User: The target is a DRTGG domain-containing protein from Bacillota: MKIEEIAGILNAEILTDFSNEDTDIVYGFASDLMSDVLAYANNESLLVTGLNNMQVIRTAEMMDMSTVLFVRGKRPGKDLLDLASENSVTVLATNYTMFKTCGLLVLNGMKGIESNE

The starting binder is a nanobody, numbered sequentially along its chain: EVQLVESGGGLVQPGRSLTLSCAASGFTVSDYKMTWYRQAPGKQRELVAFIARRRTGYADSVKGRFTISRDNAKNSIYLQMNSLRPEDTALYYCAAQEFFTPDNLTQKTYWGQGTQVTVSS

Reply: The structures, and every judgment that binding rises, falls or holds, are computed rather than measured.

User: What happens to binding if we go with R53Q in the binder's CDR2?

Reply: Predicted binding gets weaker, so the starting design remains the template, the best so far and the basis for the next mutant. Arg53 forms salt bridges with target Glu61 and Asp64 and a hydrogen bond to the Glu61 backbone. Neutral glutamine cannot form salt bridges, which probably explains the loss, although the mutant's pose is too uncertain to assign contacts.

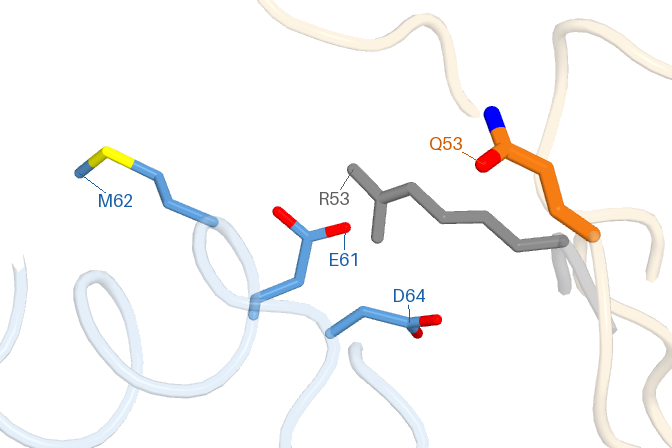
R53Q laid onto the template's pose, with the old side chain gray, the new one orange, and target Glu61, Met62 and Asp64 blue. In every panel, a dashed line is a polar contact in that particular model; the text follows the consensus of the predictions, so the two can differ.

User: Is the interaction with the target likely to be reinforced by P102L in CDR3?

Reply: No, it is predicted to be left as is. Proline and leucine both rest against target Met62, so either nonpolar side chain seems adequate. The template keeps Pro102.

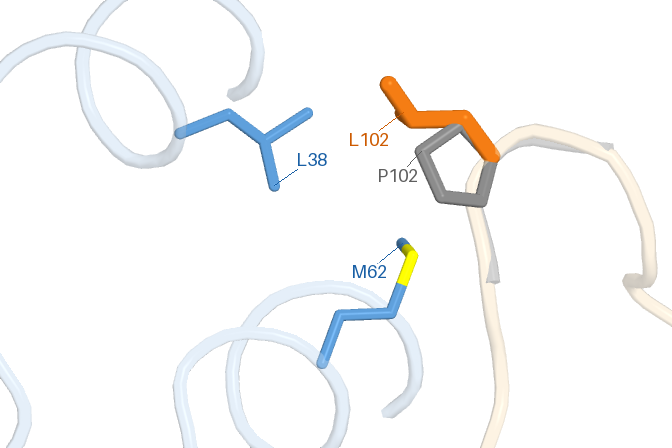
P102L with target Leu38 and Met62.

User: Assess whether the T56H mutant, in CDR2, is likely to gain or lose affinity.

Reply: It is predicted to gain a great deal, and it becomes the template. Both residues form a backbone-to-backbone hydrogen bond with target Glu21, but histidine trades threonine's additional hydrogen bond for packing against that glutamate. Binder Lys63 gains a salt bridge to Glu21, and binder Arg55 a hydrogen bond to the backbone of target Asn87. The ring may seat the binder better, outweighing the contacts lost between binder Phe50 and target Phe18 and between binder Arg53 and the target's Glu61 backbone.

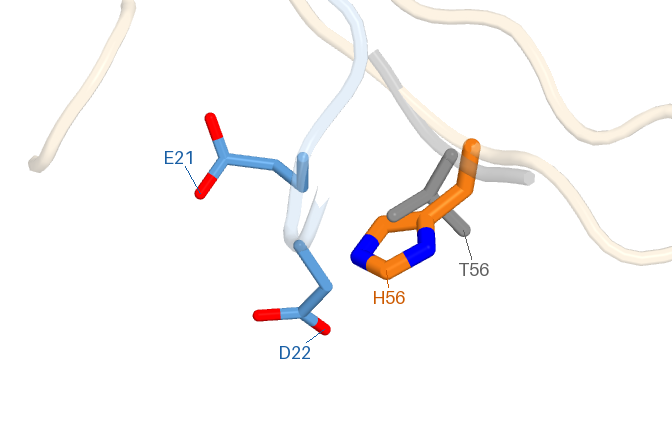
T56H with target Glu21 and Asp22.

User: Could Q97K in CDR3 weaken the interaction?

Reply: Unlikely; it is expected to strengthen it. Gln97 only grazes target Glu86 and Asn87, whereas lysine lies against Glu86 and forms a salt bridge, apparently putting an underused negative charge to work. Binder Arg53 also regains its bond to the target's Glu61 backbone. Lys97 joins the template.

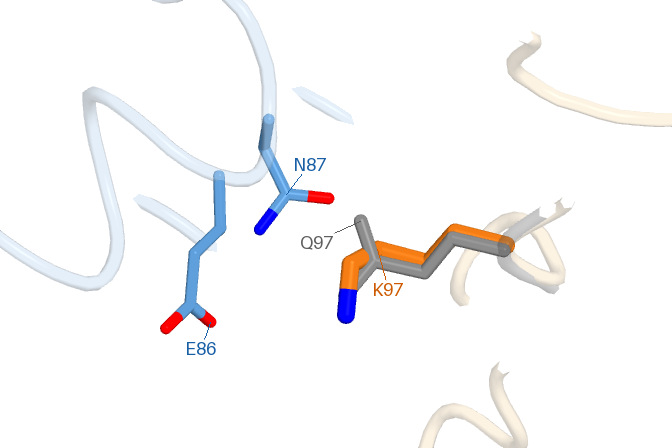
Q97K with target Glu86 and Asn87.

User: Describe how the R53D mutant binds compared with the template.

Reply: It is predicted to bind far more weakly. Arginine's salt bridges to target Glu61 and Asp64 disappear, and aspartate finds no lasting contact. Placing a negative charge near two carboxylates probably adds repulsion to the lost attraction. Arg53 stays.

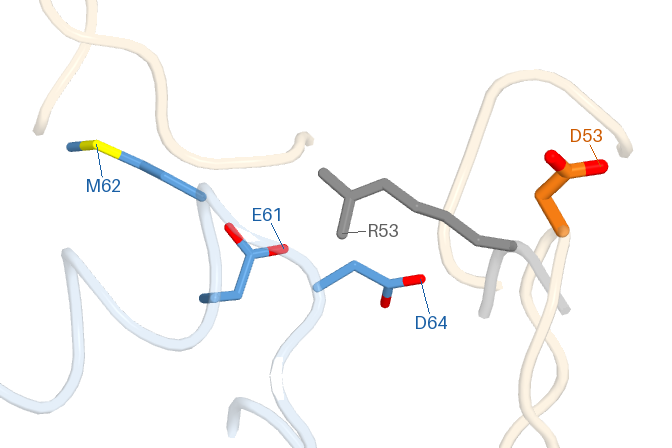
R53D with target Glu61, Met62 and Asp64.

User: If Y58F were made in CDR2, would binding suffer?

Reply: No, it is expected to hold steady. Like tyrosine, phenylalanine pairs its backbone with that of target Ser19 and leans on target Glu21, so the hydroxyl looks dispensable. With no clear gain, the template keeps Tyr58.

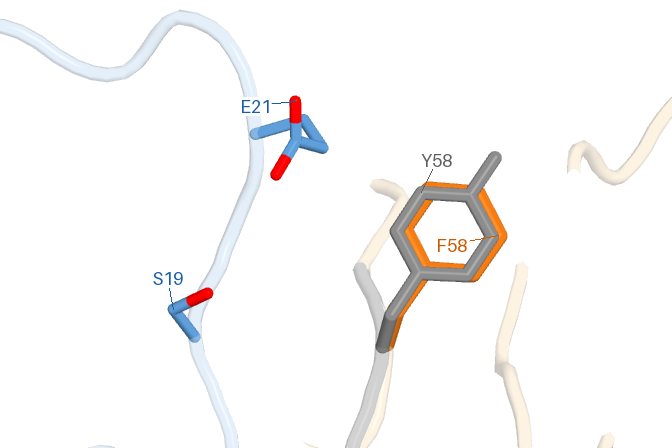
Y58F with target Ser19 and Glu21.

User: What happens to binding if we go with R53L?

Reply: Computed binding gets weaker, and the template is unchanged. Leucine only brushes target Asp64, where arginine bridges to both Asp64 and Glu61. Nonpolar bulk appears to be a poor substitute for a positive charge at this acidic patch.

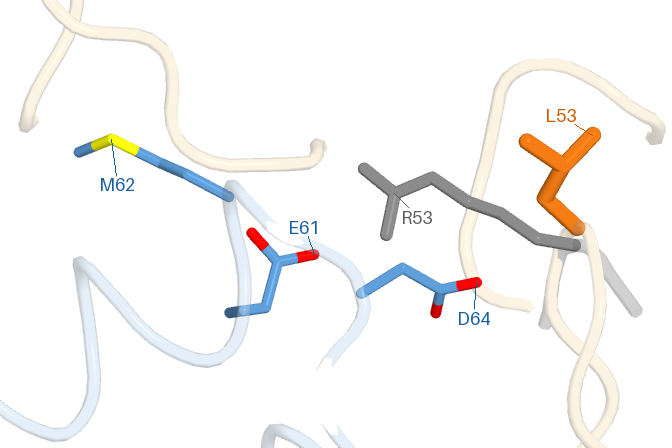
R53L with target Glu61, Met62 and Asp64.

User: Is the interaction likely to be reinforced by F100W in CDR3?

Reply: No, it is predicted to be badly undermined. Phe100 nestles among target Arg58, Glu61, Met62 and Leu83, and its backbone hydrogen-bonds to Glu61. Tryptophan's larger ring may not fit there, but the mutant has no reliable pose to confirm that. Phe100 is retained.

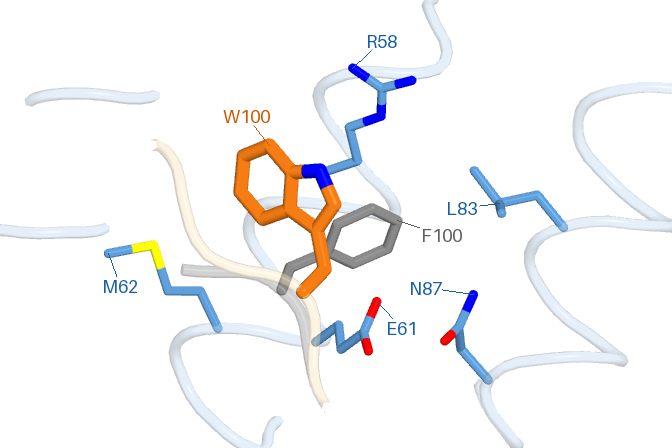
F100W with target Arg58, Glu61, Met62, Leu83 and Asn87.

User: Assess whether the F100L mutant is likely to gain or lose affinity.

Reply: It is expected to lose a great deal, so it is set aside. Leucine keeps the contacts with target Arg58 and Glu61 but no longer reaches Met62 or Leu83, and binder Lys97 loses its salt bridge to target Glu86. Together with the tryptophan result, this suggests a site matched to phenylalanine's size and shape.

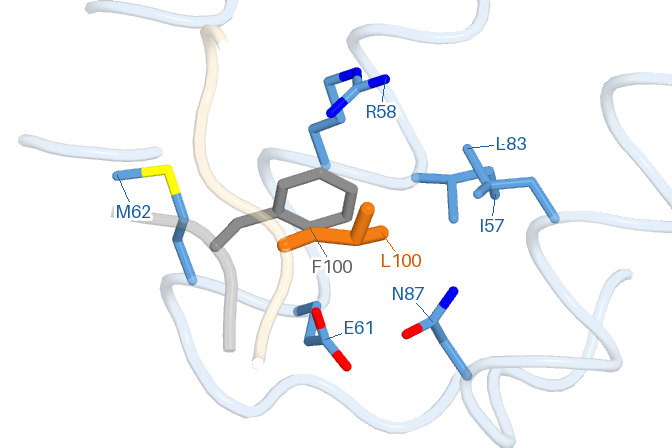
F100L with target Arg58, Glu61, Met62, Leu83 and their neighbors.

User: Could K33Y in CDR1 weaken the interaction?

Reply: Yes, the prediction is that it weakens it severely. Lys33 lies against target Glu86, Asn87 and Ser88, hydrogen-bonding to Ser88 and the Glu86 backbone. Tyrosine keeps Asn87 and Ser88, even adding a bond to the Ser88 backbone, but lets go of Glu86. Binder Lys97 also swaps its Glu86 salt bridge for a bond to that residue's backbone, so the long ring may disturb its surroundings. The replacement is not kept.

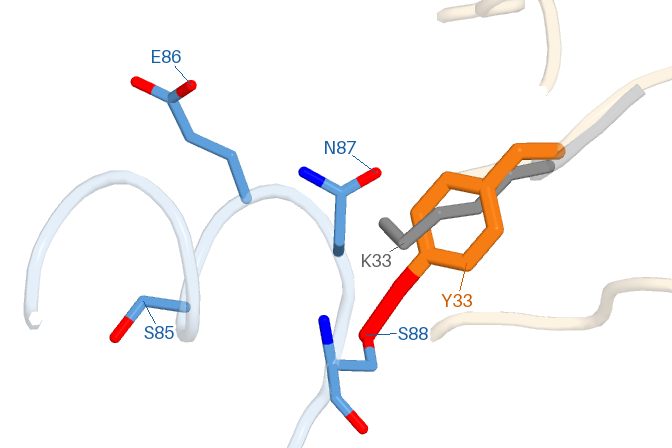
K33Y with target Ser85, Glu86, Asn87 and Ser88.

User: Describe how the R55T mutant, in CDR2, binds compared with the template.

Reply: Its modelled binding is much weaker. Arg55 ties together several target residues, with a salt bridge to Asp64, packing against Ser66, and hydrogen bonds to Asn20 and the Ser88 backbone. Threonine merely skims Asn20 and Asp64, presumably lacking both the reach and the charge. Binder Arg53 loses its hold on target Glu61 as well. Arg55 stays.

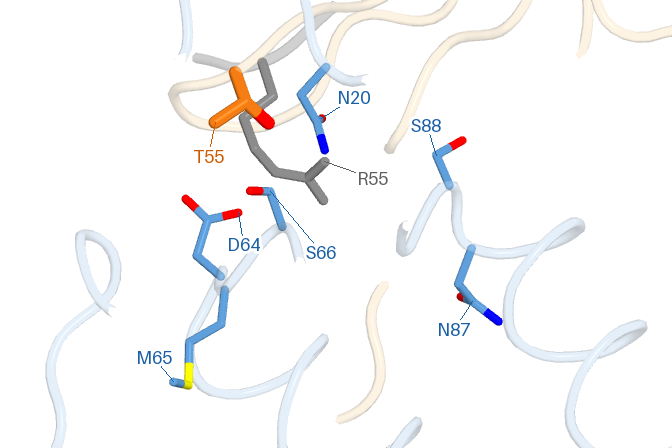
R55T with target Asn20, Asp64, Ser66, Ser88 and their neighbors.

User: If H56S were made, would binding suffer?

Reply: Yes, predicted binding would suffer, so His56 remains. Serine keeps the backbone pairing with target Glu21 but offers a hydrogen bond in place of the ring's packing. In the binder's framework, Lys63 loses its Glu21 salt bridge and Asp60 its packing against target Asp17. The ring seems to support contacts beyond its own.

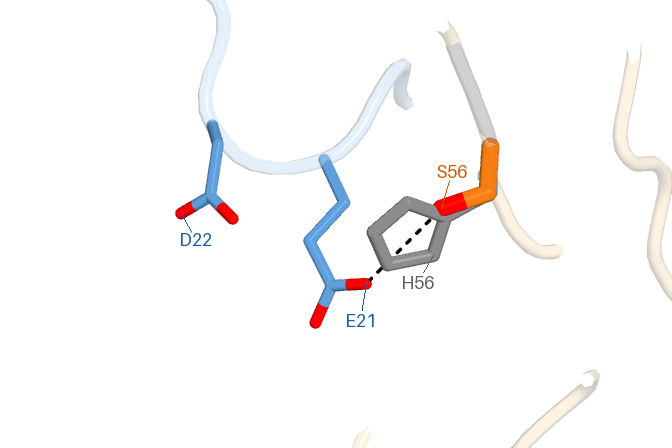
H56S with target Glu21 and Asp22.

User: What happens to binding if we go with A52K in CDR2?

Reply: Nothing really; predicted binding is roughly unchanged. Alanine has no persistent contact, while lysine hydrogen-bonds to the backbone of target Asn87. Meanwhile, binder Arg55 shifts hydrogen bonds from target Asn20 and Ser88 to the backbones of target Asn43 and Asp64. This looks like a rearrangement without net benefit, and Ala52 stays.

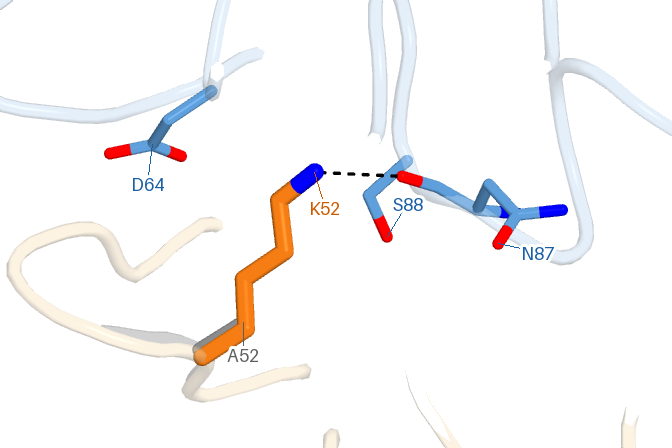
A52K with target Asp64, Asn87 and Ser88.

User: Is the interaction likely to be reinforced by Y58E?

Reply: No, it is expected to be greatly undermined. The backbone pairing with target Ser19 and the packing against target Glu21 both vanish, leaving a faint touch on target Phe18. Glutamate lacks the ring that tyrosine and phenylalanine share, and Glu21 may also repel it. The template keeps Tyr58.

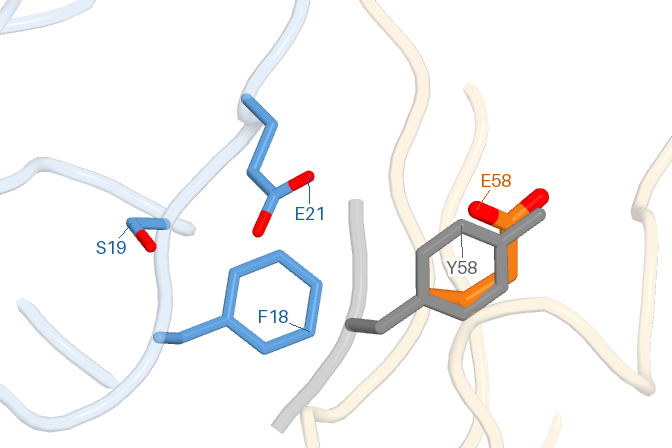
Y58E with target Phe18, Ser19 and Glu21.

User: Assess whether the K33H mutant is likely to gain or lose affinity.

Reply: It is predicted to gain affinity and becomes the template. Histidine preserves lysine's packing against target Asn87 and Ser88 and its hydrogen bond to Ser88, while giving up target Glu86. Nothing new forms, so the contacts do not explain the gain. Unlike tyrosine, though, this smaller ring leaves binder Lys97's salt bridge to Glu86 intact.

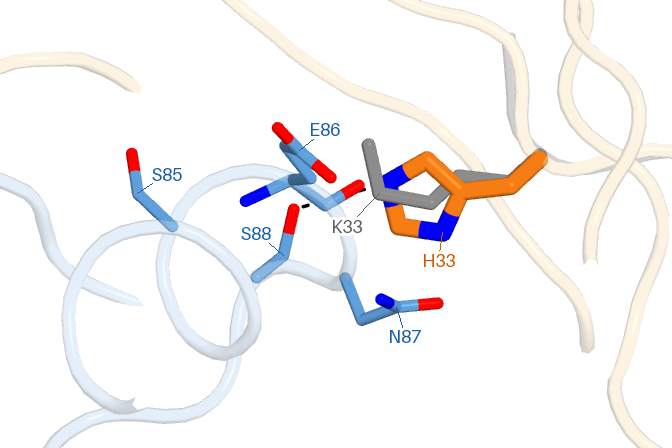
K33H with target Ser85, Glu86, Asn87 and Ser88.

User: Could R53N weaken the interaction?

Reply: Yes, it is predicted to weaken it sharply. Asparagine still rests against target Asp64 but loses arginine's salt bridge and hydrogen bond to target Glu61. Binder Lys97's bridge to target Glu86 goes too. The position again seems to need a long, positive side chain, and Arg53 stays.

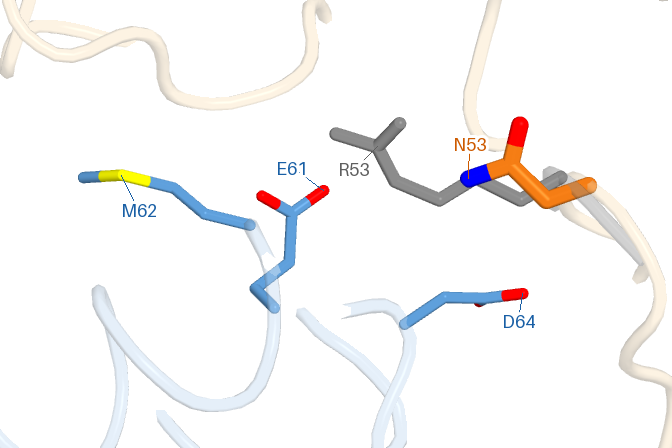
R53N with target Glu61, Met62 and Asp64.

User: Describe how the T101S mutant, in CDR3, binds compared with the template.

Reply: It is computed to bind about as well. Both residues make only glancing contact with target Met62, so threonine's extra methyl group probably contributes little. Thr101 is retained.

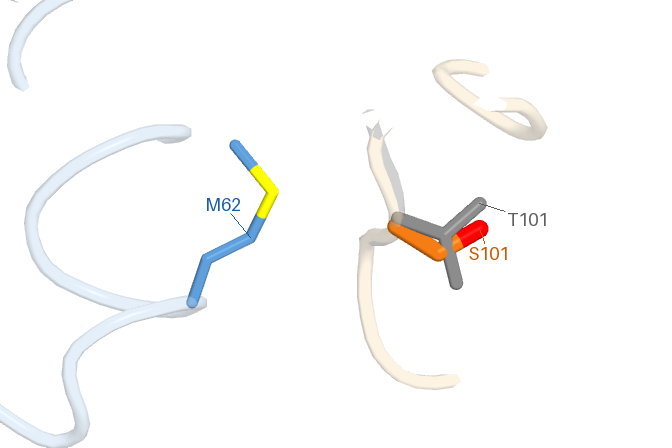
T101S with target Met62.

User: If H56T were made, would binding suffer?

Reply: Yes, predicted binding would suffer heavily, so His56 stays. Restoring threonine keeps the backbone pairing with target Glu21 but exchanges ring packing for a hydrogen bond. Binder Arg55 loses its packing against target Asp64 and its bond to the target's Asn87 backbone, and binder Lys63 loses its bond to target Ser19. As with serine, a hydroxyl appears to be worth less here than the ring.

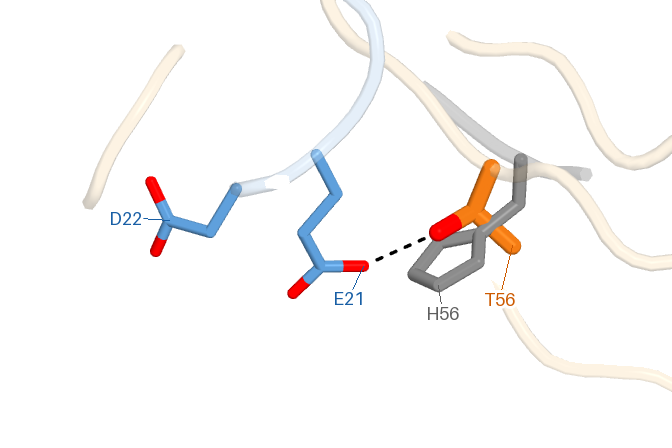
H56T with target Glu21 and Asp22.

User: What happens to binding if we go with F99N in CDR3?

Reply: Modelled binding gets far weaker, and Phe99 is kept. Both residues sit against target Glu61, so that contact alone does not account for it. However, binder Arg53 loses its salt bridge and hydrogen bond to Glu61, and binder His33 its packing against target Ser88. The phenyl ring may help hold those side chains in place.

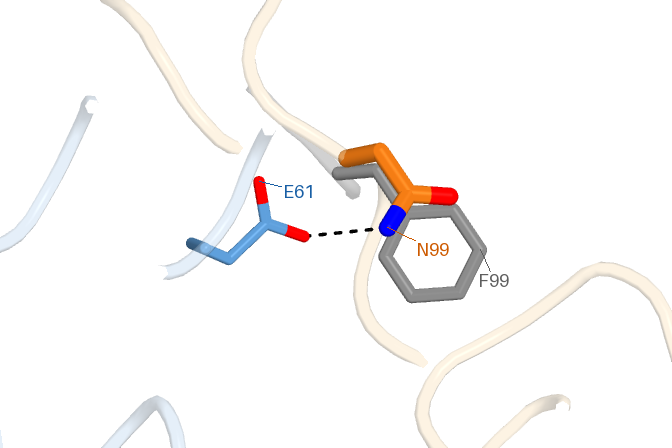
F99N with target Glu61.

User: Which design is best overall?

Reply: The one carrying K33H, T56H and Q97K. It is predicted to bind far better than the starting nanobody, and its interface is modelled with confidence.

Its sequence is: EVQLVESGGGLVQPGRSLTLSCAASGFTVSDYHMTWYRQAPGKQRELVAFIARRRHGYADSVKGRFTISRDNAKNSIYLQMNSLRPEDTALYYCAAKEFFTPDNLTQKTYWGQGTQVTVSS

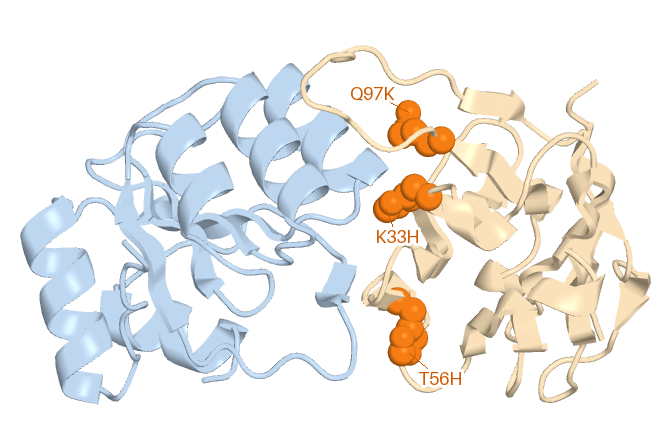
The final complex, with the target pale blue, the binder pale orange, and the side chains changed by K33H, T56H and Q97K as orange spheres.

User: What does this target want from a binder?

Reply: The predictions favor long, positive side chains facing the target's acids. Binder Arg53 and Arg55 serve target Glu61 and Asp64, and binder Lys97 pairs with target Glu86. Binder Arg54 and Lys63 add salt bridges, though no replacement tests them.

They also favor rings of the appropriate size. On the binder, that means histidine at 56 and tyrosine or phenylalanine at 58, lying against target Glu21 while their backbones pair with the target's. It also means a compact histidine at 33 beside target Asn87 and Ser88, and phenylalanines at 99 and 100 against the target's Glu61 helix, with Phe100 reaching target Met62 and Leu83. Binder positions 52, 101 and 102 each tolerate the one replacement tried, without benefit.

The predictions argue against acidic residues at binder positions 53 and 58, shorter neutral residues in place of Arg53 or Arg55, and small hydroxyl side chains at 56. They likewise disfavor tyrosine at 33, asparagine at 99, and either enlarging Phe100 to tryptophan or shrinking it to leucine.